The target is the halobacterial DNA-binding protein NP_4416A: MSGEPTDEDLEELRKKKMEQLKEQGGEGQSEAAEAQRQQAEAQKKAILRKTLTDGARKRLNTVQMSKPQFGEKVEQQIVALAQSGRIQGKIDEEKMKELLQEMKPDSQSFDIKRR

The starting binder is a nanobody: QVQLVESGGGLVQAGGSLRLSCAASRSGVRFIYAGWYRQAPGKQRELVADILVASMTNYADSVKGRFTIARDNAKNTAYLQMNSLKPEDTAVYYCNAIVYGPPIQDLWGQGTQVTVSS

Predicted complex (target, then binder):
């Protein structure tokens, strides 16, 4: 009995096969998904360029490098605020510092030293 | 669930003052945007004032110099100080806020009536 694959073994093989094709970049699915991803990123970058000064963008990038999940949330929220017309003018570096402080999660959940 | 609760409305004589408050119903959330809107009978709702950060406030022309928006994130509350009130300020005032306290939510209050008598 242990010498033959079970339904669970076949499912695991299919899962590994799927991961292998994903790593090889399955041509049809990967091309469509990549094109959509690139378009979404271009739109986000265009909005951010209109909304942030260079100093603000540099500060956000620094946060994204050290705290990627938090940085992504801040970025997405800025895009949403801009698209809804809630941002008047540009966010400069000082306004970005304030915004990052306002959007920090509870200190316990964000303290990486206590993981 | 987080809800916004407005308070501070009421009846006031022209030239008087009111302070509206908009409080989140749960502690542990942070306001990242707050705005006050108003709607008079038969009119469209209009933005009165909003605040993203302390240095990024915006006011309708009709209220500049008379109204001041502020936020106190320690108290999870946004305020609208309304001075030199006029009869044309009579409306239902609504708080809109985007709060962060997982998840991020775009919330509206139920409204508070402000009536300015001449």
């Amino acid at each position: 009995m242990s010498g033959e694959p079970t339904d669970e073994d076949l499912e695991e093989l299919r899962k590994k096969k799927m991961e292998q094709l994903k790593e090889q970049g399955g041509e049809g699915q990967s091309e469509a998904a990549e094109a959509q991803r690139q378009q979404a990123e271009a739109q986000k970058k265009a909005i951010l360029r209109k909304t942030l000064t260079d100093g603000a963008r540099k500060r956000l990038n620094t946060v994204q490098m050290s705290k990627p999940q938090f940085g992504e949330k801040v970025e997405q929220q800025i895009v949403a605020l801009a698209q809804s017309g809630r941002i008047q003018g540009k966010i400069d570096e000082e306004k970005m510092k304030e915004l990052l402080q306002e959007m920090k999660p509870d200190s316990q959940s964000f303290d990486i030293k206590r993981r | 669930q987080v809800q916004l609760v407005e308070s501070g409305g009421g009846l006031v004589q022209a030239g008087g003052s009111l302070r509206l408050s908009c409080a989140a119903s749960r502690s542990g959330v942070r306001f990242i945007y707050a705005g006050w809107y108003r709607q008079a009978p038969g009119k469209q709702r209009e933005l009165v004032a909003d605040i993203l950060v302390a240095s990024m406030t915006n006011y309708a022309d009709s209220v500049k110099g008379r109204f001041t928006i502020a936020r106190d994130n320690a108290k999870n509350t946004a305020y609208l100080q309304m001075n030199s009130l006029k009869p044309e300020d009579t409306a239902v005032y609504y708080c809109n806020a985007i709060v962060y306290g997982p998840p991020i939510q775009d919330l509206w209050g139920q409204g508070t009536q402000v009536t300015v008598s001449s």

The site spans target helices and loops, with hydrophobic L81, I91, L99 and M103 among charged R86, E98 and E102. Binder Y33, N96, I98 and D106 converge on target R86, while CDR2 meets the helix carrying target E98. Numbering is sequential along each chain, and mutations are always in the binder. All structures and binding effects here are computed, not measured in a lab.

## Variant 1

Under Y33I, N58A and D106N, predicted affinity drops sharply. The model cannot place this variant reliably. The mutations remove the CDR1 ring against target L81 and R86, the CDR2 side chain against target Q88, and the CDR3 charge paired with R86, so any could be responsible.

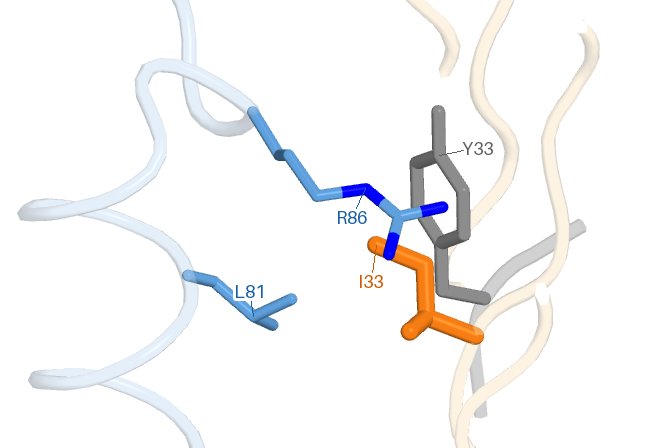
Y33I beside target L81 and R86, with the old side chain gray, the new one orange and target residues blue. Throughout, dashed lines are the polar contacts of just the one model drawn; the description keeps to bonds found in a majority of the models.

## Variant 2

In silico, predicted affinity with R30S, Y33W and A54Y declines relative to the incumbent, still the starting design. Tryptophan keeps the packing against target L81 and R86. However, the pose shifts, S30 loses the hydrogen bond to target K104's backbone, and Y54 loses its backbone bond to target E98.

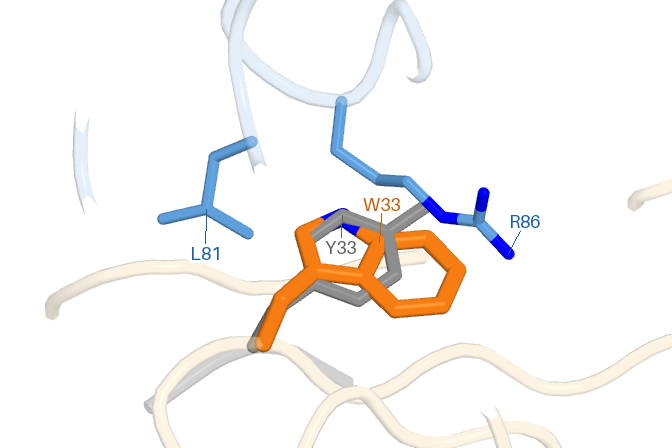
Y33W with target L81 and R86.

## Variant 3

The R30N, L52V, S55Y variant underperforms the incumbent in predicted binding. In a shifted pose, V52 gains packing against target L81, but N30 only grazes target Q77 and Y55 rests on target E98 without serine's hydrogen bond. The lost polar contacts may outweigh the added packing.

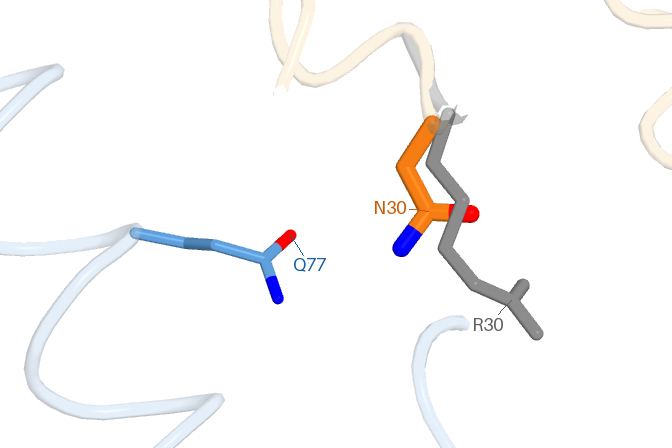
R30N near target Q77, with the old binder overlaid on the new pose.

## Variant 4

In simulations, the Y33L, S55R, Y100P, D106I variant is predicted to bind far less favorably than the incumbent. No dependable pose emerges. As in variant 1, both the ring and the acid beside target R86 are gone, which is suggestive but isolates neither.

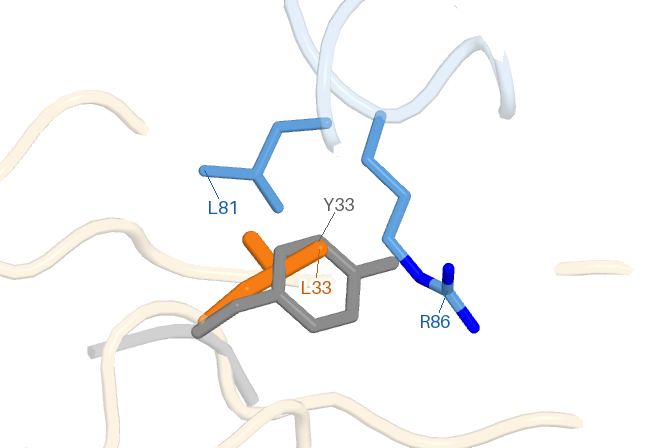
Y33L with target L81 and R86, the variant overlaid on the earlier pose.

## Variant 5

Under Y33W, V53G, A54K and I104T, predicted affinity holds steady, and the incumbent stays. W33 adds a hydrogen bond to target R86's backbone, T104 bonds to target Q77, and K54 lies against target E102. These gains may offset G53 giving up target K95, E98 and L99.

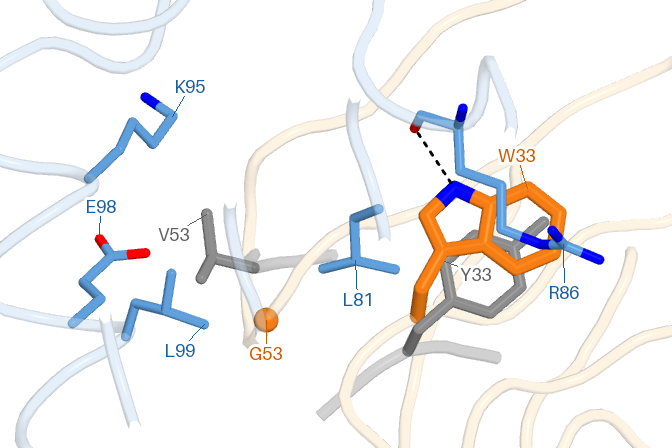
Y33W and V53G with target L81, R86, K95, E98 and L99.

## Variant 6

With D50F, computed affinity falls below the incumbent's. This CDR2 position goes from brushing target R86 to packing against it. Meanwhile, binder I98 loses R86, and binder V53 and A54 lose contacts with target K95 and E98, so the ring may disrupt more than it adds.

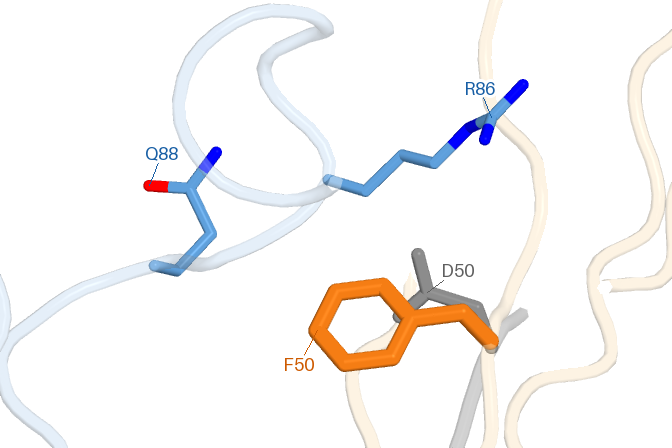
D50F with target R86 and Q88.

## Variant 7

R30I underperforms the incumbent in modelled binding. Isoleucine's side chain cannot replace arginine's hydrogen bond from CDR1 to target K104's backbone, and it only skims target E102. Binder Y100 also loses target M103.

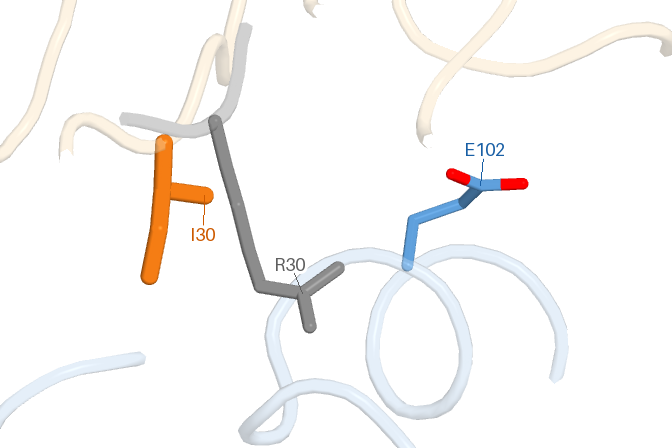
R30I near target E102, with the old binder overlaid on the new pose.

## Variant 8

In simulations, the I98M variant is predicted to bind more favorably than the incumbent, and replaces it. This CDR3 residue keeps target L81 and R86 and adds A80 and S84, plausibly because methionine is longer and more flexible. The pose shifts, bringing binder R30 onto target Q77 and M103 while some CDR2 packing is lost.

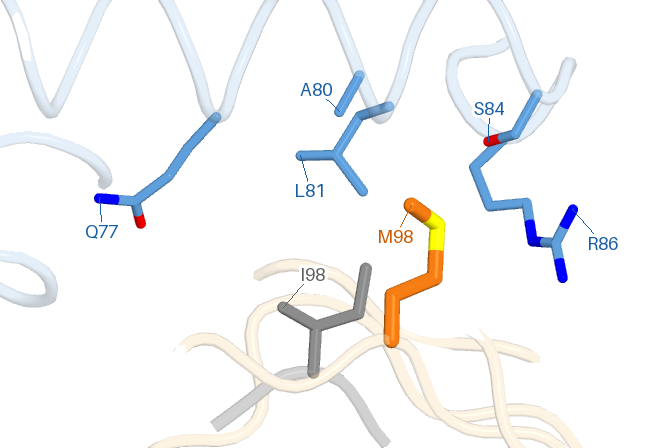
I98M with target Q77, A80, L81, S84 and R86.

## Variant 9

Under A54P, Y100K and I104T, predicted affinity goes down steeply. Proline, which lacks an amide hydrogen, loses the backbone bond to target E98. K100 leaves target K73 and Q77 to bond with M103's backbone, and T104 retains little of isoleucine's packing against target Q76, Q77 and A80. CDR3's looser hold on that helix may contribute.

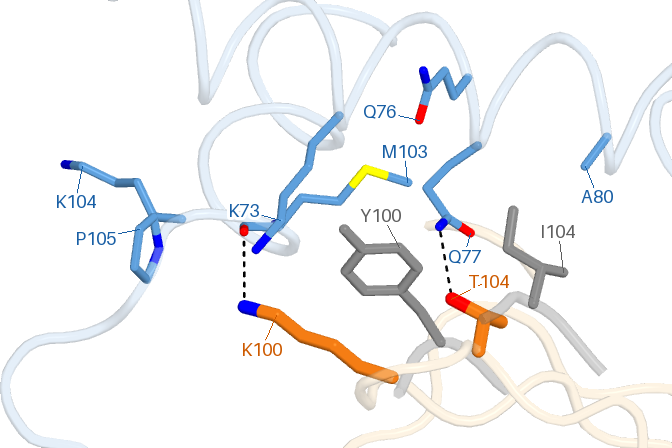
Y100K and I104T with target K73, Q76, Q77, A80 and M103.

## Variant 10

In silico, the R30K, V53P, I104V, D106E variant's predicted affinity is on par with that of the incumbent, which stays. E106 preserves the salt bridge to target R86, and V104 still meets target Q77 and A80. P53 reaches target L81, L99 and M103, perhaps balancing lost hydrogen bonds to target Q77 and E98.

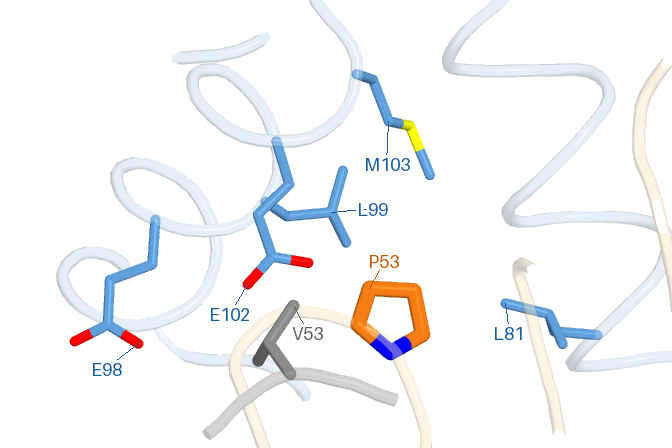
V53P with target L81, E98, L99, E102 and M103.

## Variant 11

The D50F, V53G, M98V, Y100K variant outperforms the incumbent in predicted binding, and all four mutations carry forward. The pose shifts, and F50 now lies against target I87 and Q88 instead of R86 as in variant 6. Binder Y33 gains target I87 and a bond to R86's backbone.

K100 packs against target M103, bonds to K104's backbone and forms a salt bridge with target D106, while the smaller G53 and V98 give up packing. D50F and Y100K both appeared in losing variants, so their value seems to depend on context.

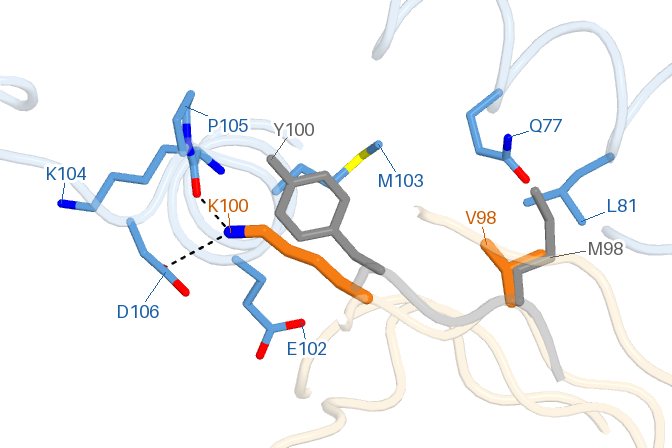
Y100K and M98V with target Q77, M103, K104 and D106, the old binder overlaid on the new pose.

## Variant 12

In simulations, the F50L, A54S, S55M variant is predicted to bind much less favorably than the new incumbent. S54 picks up hydrogen bonding to target E98 as M55 drops it. L50 loses target I87 and Q88, and binder Y33 also loses I87, making that loop the likelier source of trouble.

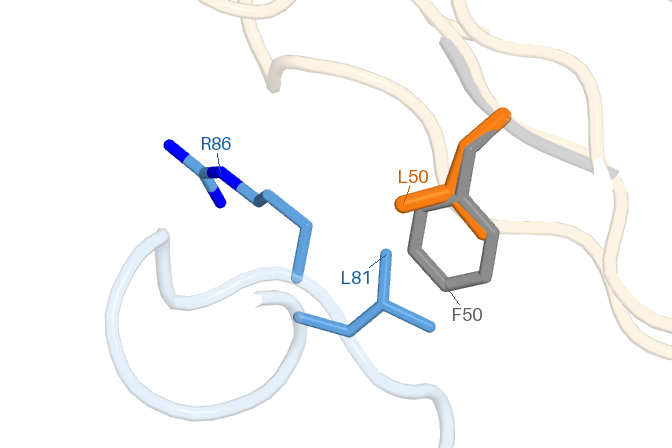
F50L with target L81 and R86, the old binder overlaid on the new pose.

## Variant 13

Under F31L, I32L, Y33N and F50Y, expected affinity falls a long way. The complex is too uncertain to read contacts from. Losing the Y33 ring, which covered target L81, R86 and I87, echoes variants 1 and 4, though the other mutations may contribute.

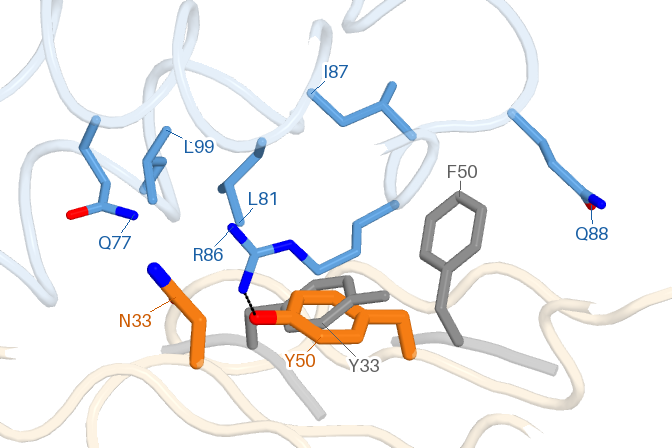
F50Y and Y33N with target L81, R86, I87 and Q88.

## Variant 14

With N96L, computed affinity declines sharply relative to the incumbent. Leucine at this CDR3 position still touches target R86 but cannot hydrogen-bond to it as asparagine does. The charged arginine probably needs a polar partner here.

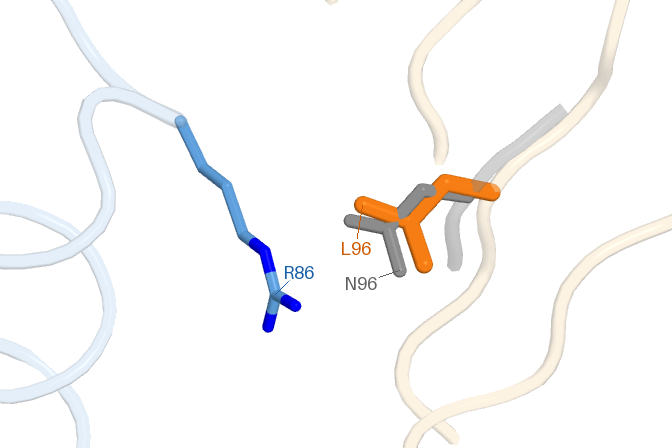
N96L with target R86.

## Variant 15

The F50D reversion greatly underperforms the incumbent in predicted binding. Aspartate abandons target I87 and Q88 and, despite its charge, only grazes R86. Binder Y33 also loses its I87 contact and its bond to R86's backbone, suggesting that F50 supports its neighbor in this pose.

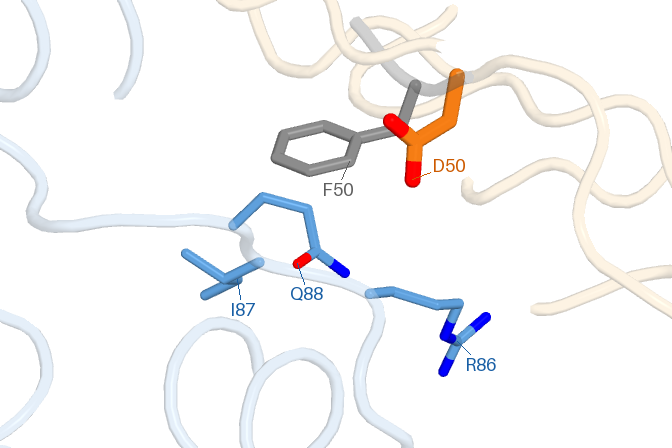
F50D with target R86, I87 and Q88.

## Variant 16

In simulations, the M56K variant is predicted to bind less favorably than the incumbent. This CDR2 residue keeps target K95 and gains a bond to target K90's backbone, but loses I91. A positive charge likely suits this lysine-flanked hydrophobic spot less well than methionine.

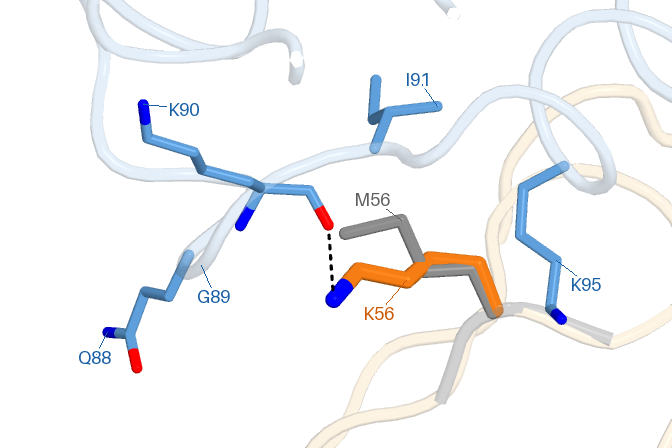
M56K with target Q88, G89, K90, I91 and K95.

## Variant 17

Under R30I, A54P and Q105Y, predicted affinity goes up, and this variant becomes the incumbent. I30 trades a salt bridge with target D106 for packing against target E102, P54 settles against target E98 and E102, and binder K100 gains a bond to E102's backbone. Y105 makes no lasting contact, so any contribution is unexplained. Unlike in variants 7 and 9, positions 30 and 54 have no backbone hydrogen bonds to lose, which may help, but no mutation is isolated.

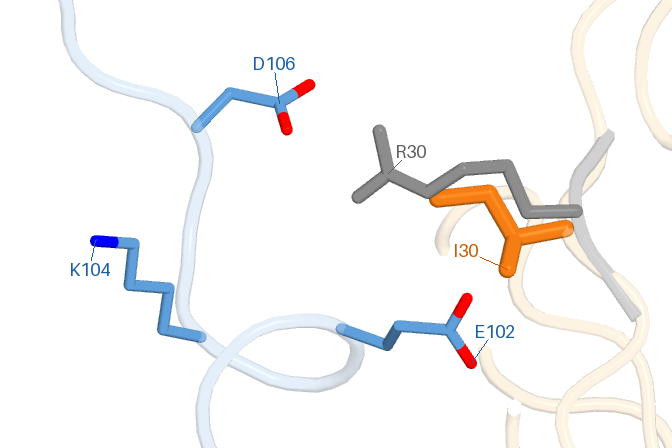
R30I with target E102, K104 and D106.

## What the target wants

The best design is variant 17, predicted to bind far better than the start: QVQLVESGGGLVQAGGSLRLSCAASRSGVIFIYAGWYRQAPGKQRELVAFILGPSMTNYADSVKGRFTIARDNAKNTAYLQMNSLKPEDTAVYYCNAVVKGPPIYDLWGQGTQVTVSS

It carries R30I, D50F, V53G, A54P, I98V, Y100K and Q105Y, and its interface is modelled with confidence.

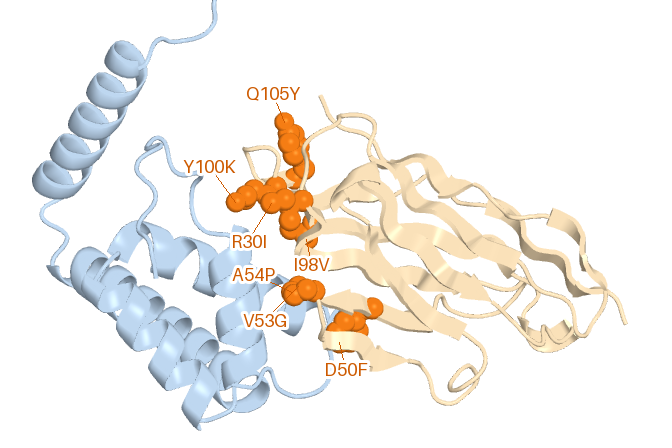
The final complex, with the target pale blue, the binder pale orange and side chains that differ from the start as orange spheres.

The predictions favor surrounding target R86 with an aromatic ring at binder position 33, a hydrogen-bonding asparagine at 96 and an acid at 106. Of these, only 96 is tested alone. Along the target's I87 to I91 loop, the predictions favor hydrophobic binder residues: L52, M56 and, when the pose lets it reach I87 and Q88, F50.

From target E98 to K104, the favored design combines packing by binder I30, I32 and P54 with hydrogen bonds from S55 and K100 and a salt bridge from framework R71. Treat the choices at 30, 54 and 100 as dependent on their neighbors. In this pose, the predictions argue against nonaromatic residues at 33 or 50, leucine at 96, lysine at 56 and removing the charge at binder 106.